# Tuning a nanobody against the phosphatase KdsC

The target is KdsC, a gammaproteobacterial 3-deoxy-D-manno-octulosonate 8-phosphate phosphatase. The site combines loops, a helical surface and the protein's N-terminus.

Target sequence: MGNIDSQIIKKANAVDLLIFDVDGVLTDGGIYISENGEESKRFFAQDGHGIKILQSINVEIAILSGRYSKSVEVRGKELGIKFIIQNSKDKYSDFKKNFMDKYKPENVCFVGDDIVDINLMKDAGLSITVPGANYNDVRKHADWITPRLGGFGAARDVCDLIYYAKKKNGPE

Starting nanobody, numbered sequentially along its chain: QVQLVESGGGLVQPGGRLRLSCAASGFTFPIYAYQWYRQSPGTERELVAAIVVEGNPTDYGDSVKGRFTISRDNAKTTVYLEMNSLKPEDTATYYCSAAVSFLHYWGRGTQVTVSS

Co-folded model of the target and the binder:
Amino acid sequence: MGNIDSQIIKKANAVDLLIFDVDGVLTDGGIYISENGEESKRFFAQDGHGIKILQSINVEIAILSGRYSKSVEVRGKELGIKFIIQNSKDKYSDFKKNFMDKYKPENVCFVGDDIVDINLMKDAGLSITVPGANYNDVRKHADWITPRLGGFGAARDVCDLIYYAKKKNGPE
Amino acid sequence: QVQLVESGGGLVQPGGRLRLSCAASGFTFPIYAYQWYRQSPGTERELVAAIVVEGNPTDYGDSVKGRFTISRDNAKTTVYLEMNSLKPEDTATYYCSAAVSFLHYWGRGTQVTVSS
């Protein structure tokens, strides 16, 4: 019978805000740069569907990225994401500044894949990383690792976990 | 109905080699990933290696990196662990897992003992 740690279900049930990193989470980390310096990214359609499903049950979605890309703004707006924070120099500081007046850390899920994400991962109620984010320090601070790769369903795996936990939120 | 069966464990001397196999059957939805975990008495279960079904190995535990190799045969729904240069600290019960969405399915485990 399929299993998941009951502590992960408890943490996922408590989530009111889901924050995604972009590169290596919503994407495979690839950045396409033209000769004119224009940047594009590849997003995965199933991830967007998962985001819309969570929004329909009042889970707020946010993007928090250290990099700027217009494509992230376009994708985020297309999905109805109200909080798109790019050019972050310190993700934990930007989290506190933008979200802590409304969301306690225990009600936050953060999905990250790199060393710069660790401070926010330590404080979030549910911290998730993706396969191949293979720095031991990142894995040490993740509660859960998605089965699928960034850009290939990892964010959908997160959305499905949270949706399940919210809909199955009884003691059994 | 869903079943994961590990095999290939045993007693081996330090510096030795073993190959573990895990055959998966009865799944009605696609498997996304396989993992090997291990646990010795008095410790927490730890990740040894991970592989996605549509790709290459993704993770190795620090203590096994360079010595162990995970691989899979999708036609046989089987995952493998090649263990080389075995050390006494590799002694543990090794568990196979398969992930479908956020759920993990587990085998019963196979014992590996590295001792002179």

All structures and binding outcomes here are computed predictions, not measurements. Each variant is compared with the parent sequence, the best design up to that point.

## Around the target's loops and N-terminus

The first variant changes binder alanine 33 to glycine in CDR1 and threonine 58 to arginine in CDR2. The original residues rest on target Pro147 and Pro131, respectively. The pair is expected to lower affinity and is dropped. The binder shifts, Gly33 has no lasting contact, and Arg58 only grazes target Leu149. Losing either small contact with a proline could be responsible.

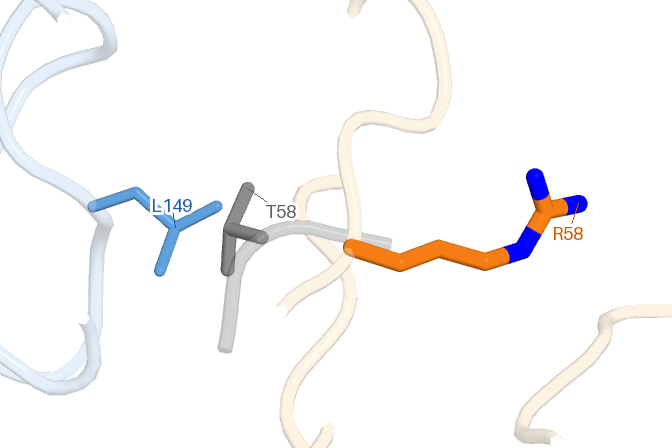
Threonine 58 to arginine near target Leu149, with the old binder overlaid on the new pose, the old side chain gray, the new one orange and the target blue. The close-ups each come from a single predicted structure, whose polar contacts are dashed; the text counts only contacts that most of the models share.

Binder aspartate 59 to glutamate comes with leucine 103 to aspartate in CDR3. Asp59 hydrogen-bonds to the target's Gly132 backbone and forms a salt bridge with Arg139, while Leu103 lies against target Gly2, Asn3 and Ile4. The predicted effect is strongly unfavorable, so the parent sequence stays. No reliable binding arrangement emerges to show which mutation matters.

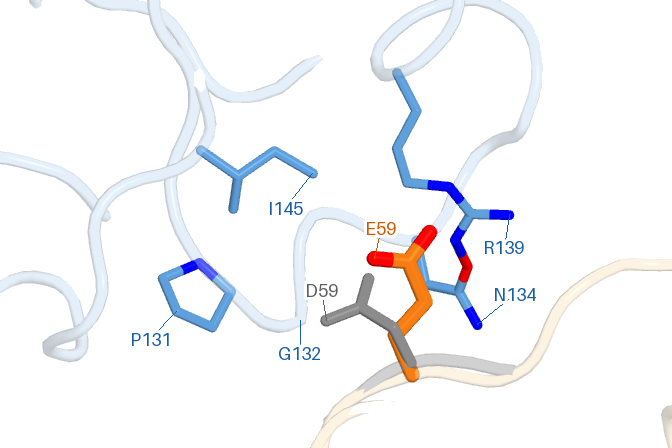
Aspartate 59 to glutamate, overlaid on the earlier pose near target Gly132 and Arg139.

Alanine 99 to glycine removes a binder methyl group that touches target Pro147. In the model, this variant looks like a worse binder than the parent sequence, so alanine stays. Gly99 makes no consistent contact, suggesting that even this small nonpolar touch is useful.

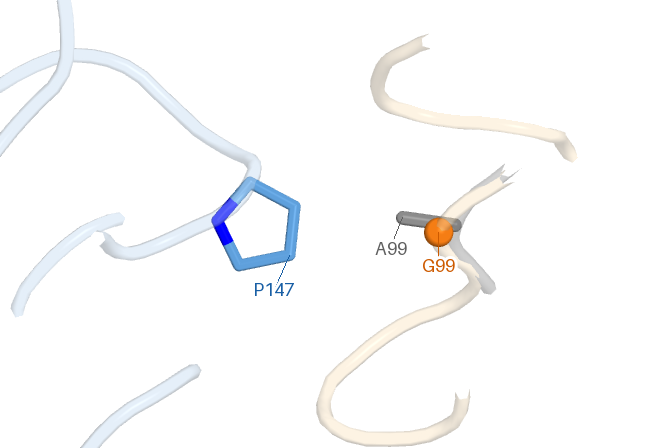
Alanine 99 to glycine beside target Pro147.

Binder tyrosine 32 to threonine is paired with leucine 103 to glutamine. Tyr32 meets target Pro147 and Arg148, and Leu103 meets the target's N-terminus. The pair is expected to raise affinity, and both mutations enter the parent sequence.

Thr32 still touches Arg148, while Gln103 only brushes target Asn3. The binder shifts: its Gln35 hydrogen-bonds to the Pro147 backbone, its Leu47 reaches Pro131 and its Val52 reaches Arg148, although its Asp59 and His104 lose hydrogen bonds. The new seating may outweigh those losses.

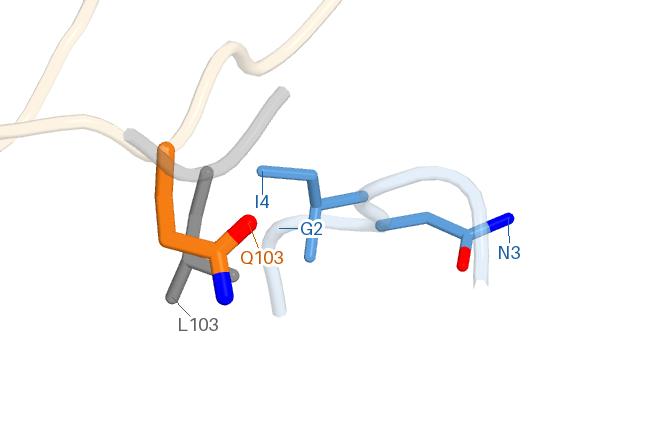
Leucine 103 to glutamine beside target Gly2, Asn3 and Ile4.

## The stretch from target Thr146 to Phe152, and its neighbors

Valine 52 to threonine puts a hydroxyl on a CDR2 side chain that nestles against target Arg148, Leu149 and Phe152. The computed call is strongly unfavorable, and the variant is set aside. Thr52 merely skims Leu149, and binder Glu54 loses contact with target Phe44. In this pose, the hydroxyl seems to cost packing without earning a hydrogen bond.

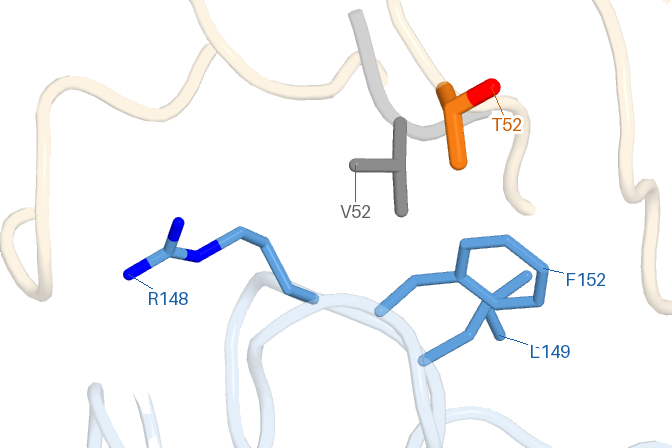
Valine 52 to threonine among target Arg148, Leu149 and Phe152.

The next variant combines binder glutamine 35 to valine with phenylalanine 102 to leucine. Gln35 hydrogen-bonds to the target backbone at Thr146 and Pro147, while Phe102 sits among target Ile4, Trp144, Asp160, Leu161 and Tyr164. The variant looks like a far worse binder in the prediction and is discarded. It cannot be placed reliably. Valine's side chain cannot hydrogen-bond and leucine lacks a ring, so either could contribute.

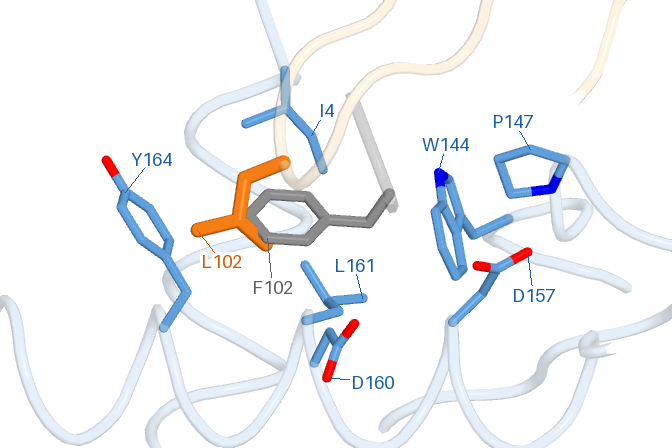
Phenylalanine 102 to leucine, overlaid on the earlier pose near target Trp144, Leu161 and Tyr164.

Proline 57 to methionine and threonine 58 to leucine alter adjacent binder residues. Pro57 leans on target Leu149 and Phe152, and Thr58 just reaches Leu149. Together the mutations are expected to lower affinity sharply, and neither is kept. The modelled complex is too uncertain to interpret, though proline's rigidity may help shape CDR2.

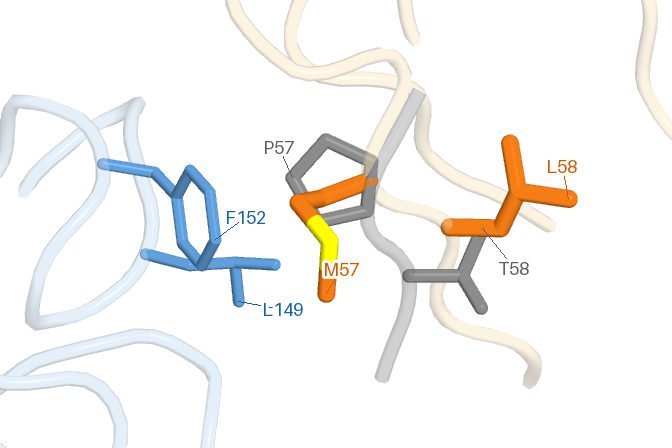
Proline 57 to methionine and threonine 58 to leucine near target Leu149 and Phe152.

Binder valine 52 to threonine is now combined with glycine 55 to glutamate. Val52 touches target Arg148, Leu149 and Phe152, whereas Gly55 has no stable partner. The predicted call is favorable, and both mutations are carried forward.

Glu55 forms a salt bridge with target Arg42 and lies against Phe152. Thr52 touches Arg148 and Phe152 and hydrogen-bonds to the Leu149 backbone. Because Thr52 alone fares badly in the same parent sequence, Glu55 makes the difference, perhaps by holding the loop where threonine can bond.

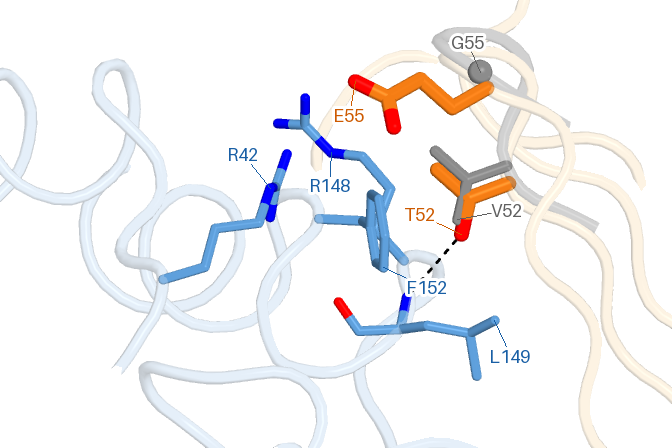
Valine 52 to threonine and glycine 55 to glutamate with target Arg42, Arg148, Leu149 and Phe152.

## The pocket by target Trp144 and Tyr164

Phenylalanine 102 to valine shrinks the binder side chain lodged among target Ile4, Trp144, Asp160, Leu161 and Tyr164. As modelled, the variant looks like a worse binder and is not retained. Val102 keeps most of these neighbors and adds Asp157 but loses Tyr164, while binder Thr32 leaves Arg148. Valine is probably too short to fill the pocket.

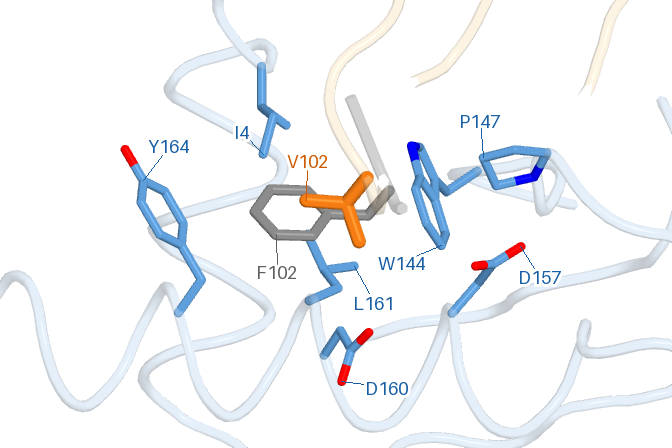
Phenylalanine 102 to valine among target Trp144, Asp157, Leu161 and Tyr164.

Phenylalanine 102 to tryptophan places a larger binder ring in the same pocket. It is expected to leave affinity about the same, so phenylalanine stays. Trp102 keeps the pocket contacts and adds target Ile9, while binder Tyr105 loses target Met1 and Gly2. The gain and loss may cancel.

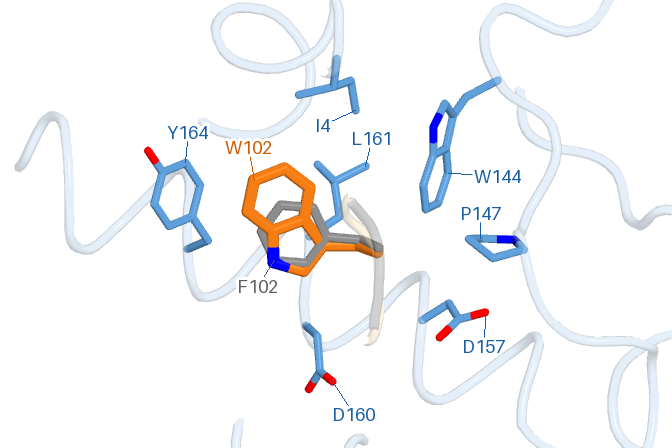
Phenylalanine 102 to tryptophan among target Ile4, Trp144, Leu161 and Tyr164.

Phenylalanine 102 to lysine replaces that binder ring with a flexible, charged chain. The computed effect is strongly unfavorable, and the parent sequence stands. No dependable complex is predicted. Despite target Asp160 nearby, the largely hydrophobic pocket probably accommodates a charge poorly.

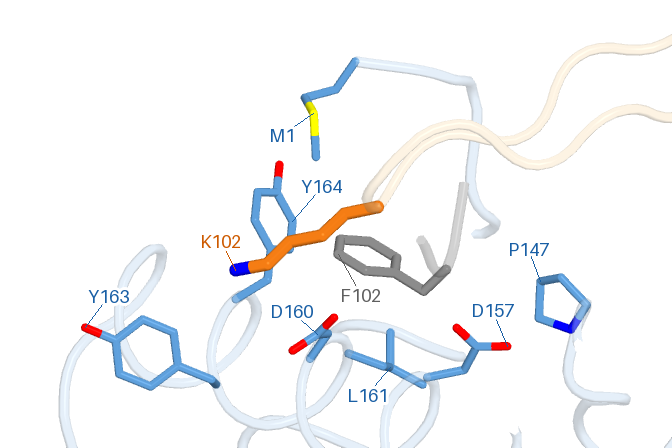
Phenylalanine 102 to lysine, overlaid on the earlier pose near target Asp157, Asp160 and Tyr164.

## Backbone contacts and the surroundings of CDR3

Glutamine 35 to arginine lengthens the binder side chain that hydrogen-bonds to the backbone of target Thr146 and Pro147. This variant looks like a weaker binder in the model, so glutamine remains. Arg35 keeps the Thr146 bond but only rests against Pro147, and binder Glu54 loses its hydrogen bond to target Gln46. Glutamine's shorter amide seems to match this backbone better.

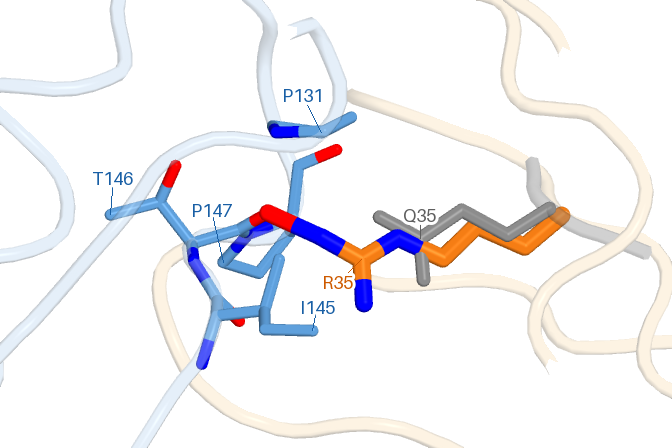
Glutamine 35 to arginine beside target Thr146 and Pro147.

Glutamine 103 to leucine restores the binder's starting residue at a position now touching target Gly2. It is expected to raise affinity and joins the parent sequence. Leu103 settles against target Ile4, a hydrophobic pairing that likely explains the gain, although binder Pro57 loses Leu149. This hints that Thr32 drives the earlier gain it shares with Gln103, though the background has since changed.

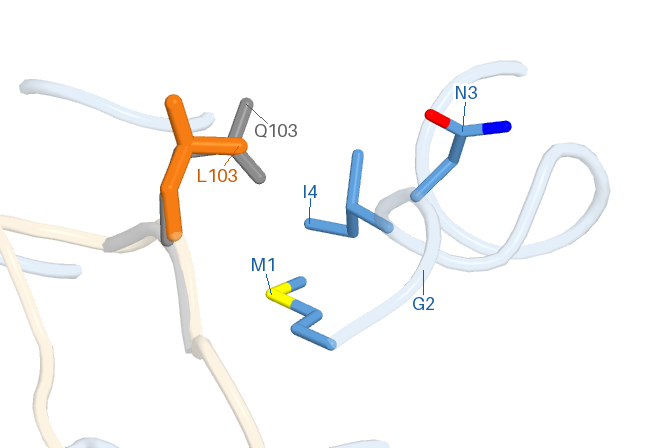
Glutamine 103 to leucine beside target Gly2, Asn3 and Ile4.

Binder phenylalanine 102 to tyrosine is paired with tyrosine 105 to tryptophan. Phe102 now touches target Trp144, Asp160, Leu161 and Tyr164, and Tyr105 touches target Met1. The predicted call is neutral, leaving the parent sequence unchanged. Tyr102 adds target Ile4 and Pro171, and Trp105 adds Gly2. Extra contacts need not improve predicted affinity, perhaps because chain ends are mobile.

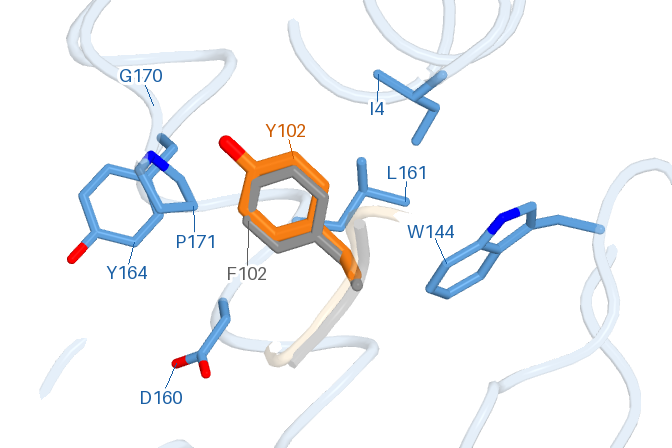
Phenylalanine 102 to tyrosine among target Ile4, Trp144, Tyr164 and Pro171.

Phenylalanine 102 to lysine and tyrosine 105 to aspartate put charges at those same binder positions, facing the pocket and target Met1. The variant looks like a much worse binder by prediction and is rejected. Its placement is uncertain, but the earlier result for Lys102 alone suggests that lysine could account for the drop.

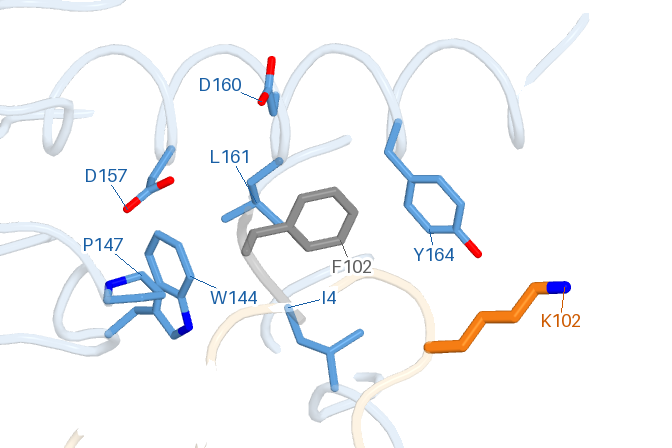
Phenylalanine 102 to lysine, overlaid on the earlier pose near target Trp144, Asp160 and Leu161.

Binder threonine 52 to glutamate comes with histidine 104 to methionine. Thr52 touches target Arg148 and Phe152 and bonds to the Leu149 backbone, while His104 rests on target Pro147. The pair is expected to lower affinity greatly and is dropped. The new residues preserve those contacts, and Met104 adds a backbone hydrogen bond with target Asn3. However, binder Ala33 loses Pro147 and Arg148, and binder Ala50 loses Pro131. The local contacts do not explain the drop, though these losses elsewhere might.

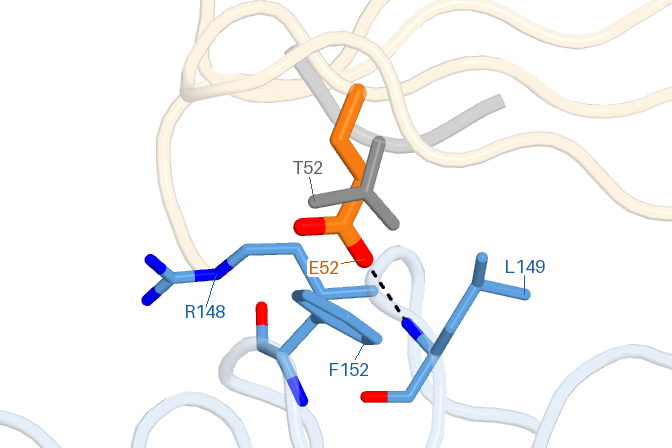
Threonine 52 to glutamate among target Arg148, Leu149 and Phe152.

## The whole interface

The best design carries tyrosine 32 to threonine, valine 52 to threonine and glycine 55 to glutamate. It is predicted to bind far better than the start, with a confidently modelled interface.

Final sequence: QVQLVESGGGLVQPGGRLRLSCAASGFTFPITAYQWYRQSPGTERELVAAITVEENPTDYGDSVKGRFTISRDNAKTTVYLEMNSLKPEDTATYYCSAAVSFLHYWGRGTQVTVSS

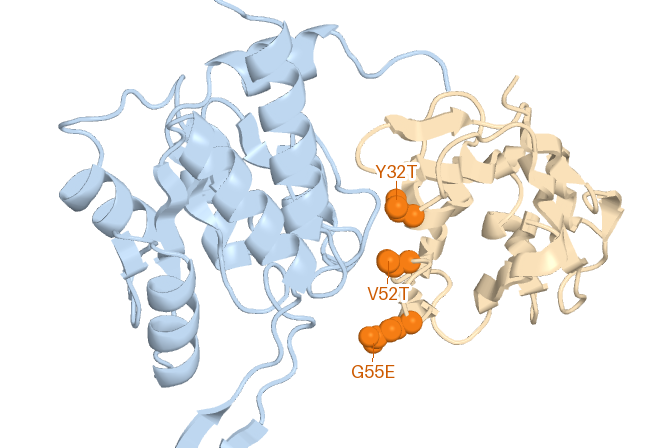
The final complex, with the target pale blue, the binder pale orange and side chains that differ from the start as orange spheres.

The predictions favor an aromatic ring at binder position 102 for the pocket by target Trp144 and Tyr164, and leucine at 103 against target Ile4. Around target Pro147, they favor Gln35 for backbone hydrogen bonding and Ala99 for close packing. The small Thr32 and Ala33 nearby, like Pro57 in CDR2, are supported only by paired mutations. CDR2 does best with Glu55 reaching target Arg42, accompanied by Thr52 bonding to the target's Leu149 backbone.

The predictions argue against a small or positively charged side chain at binder position 102, arginine at 35, glycine at 99, and threonine at 52 without glutamate at 55.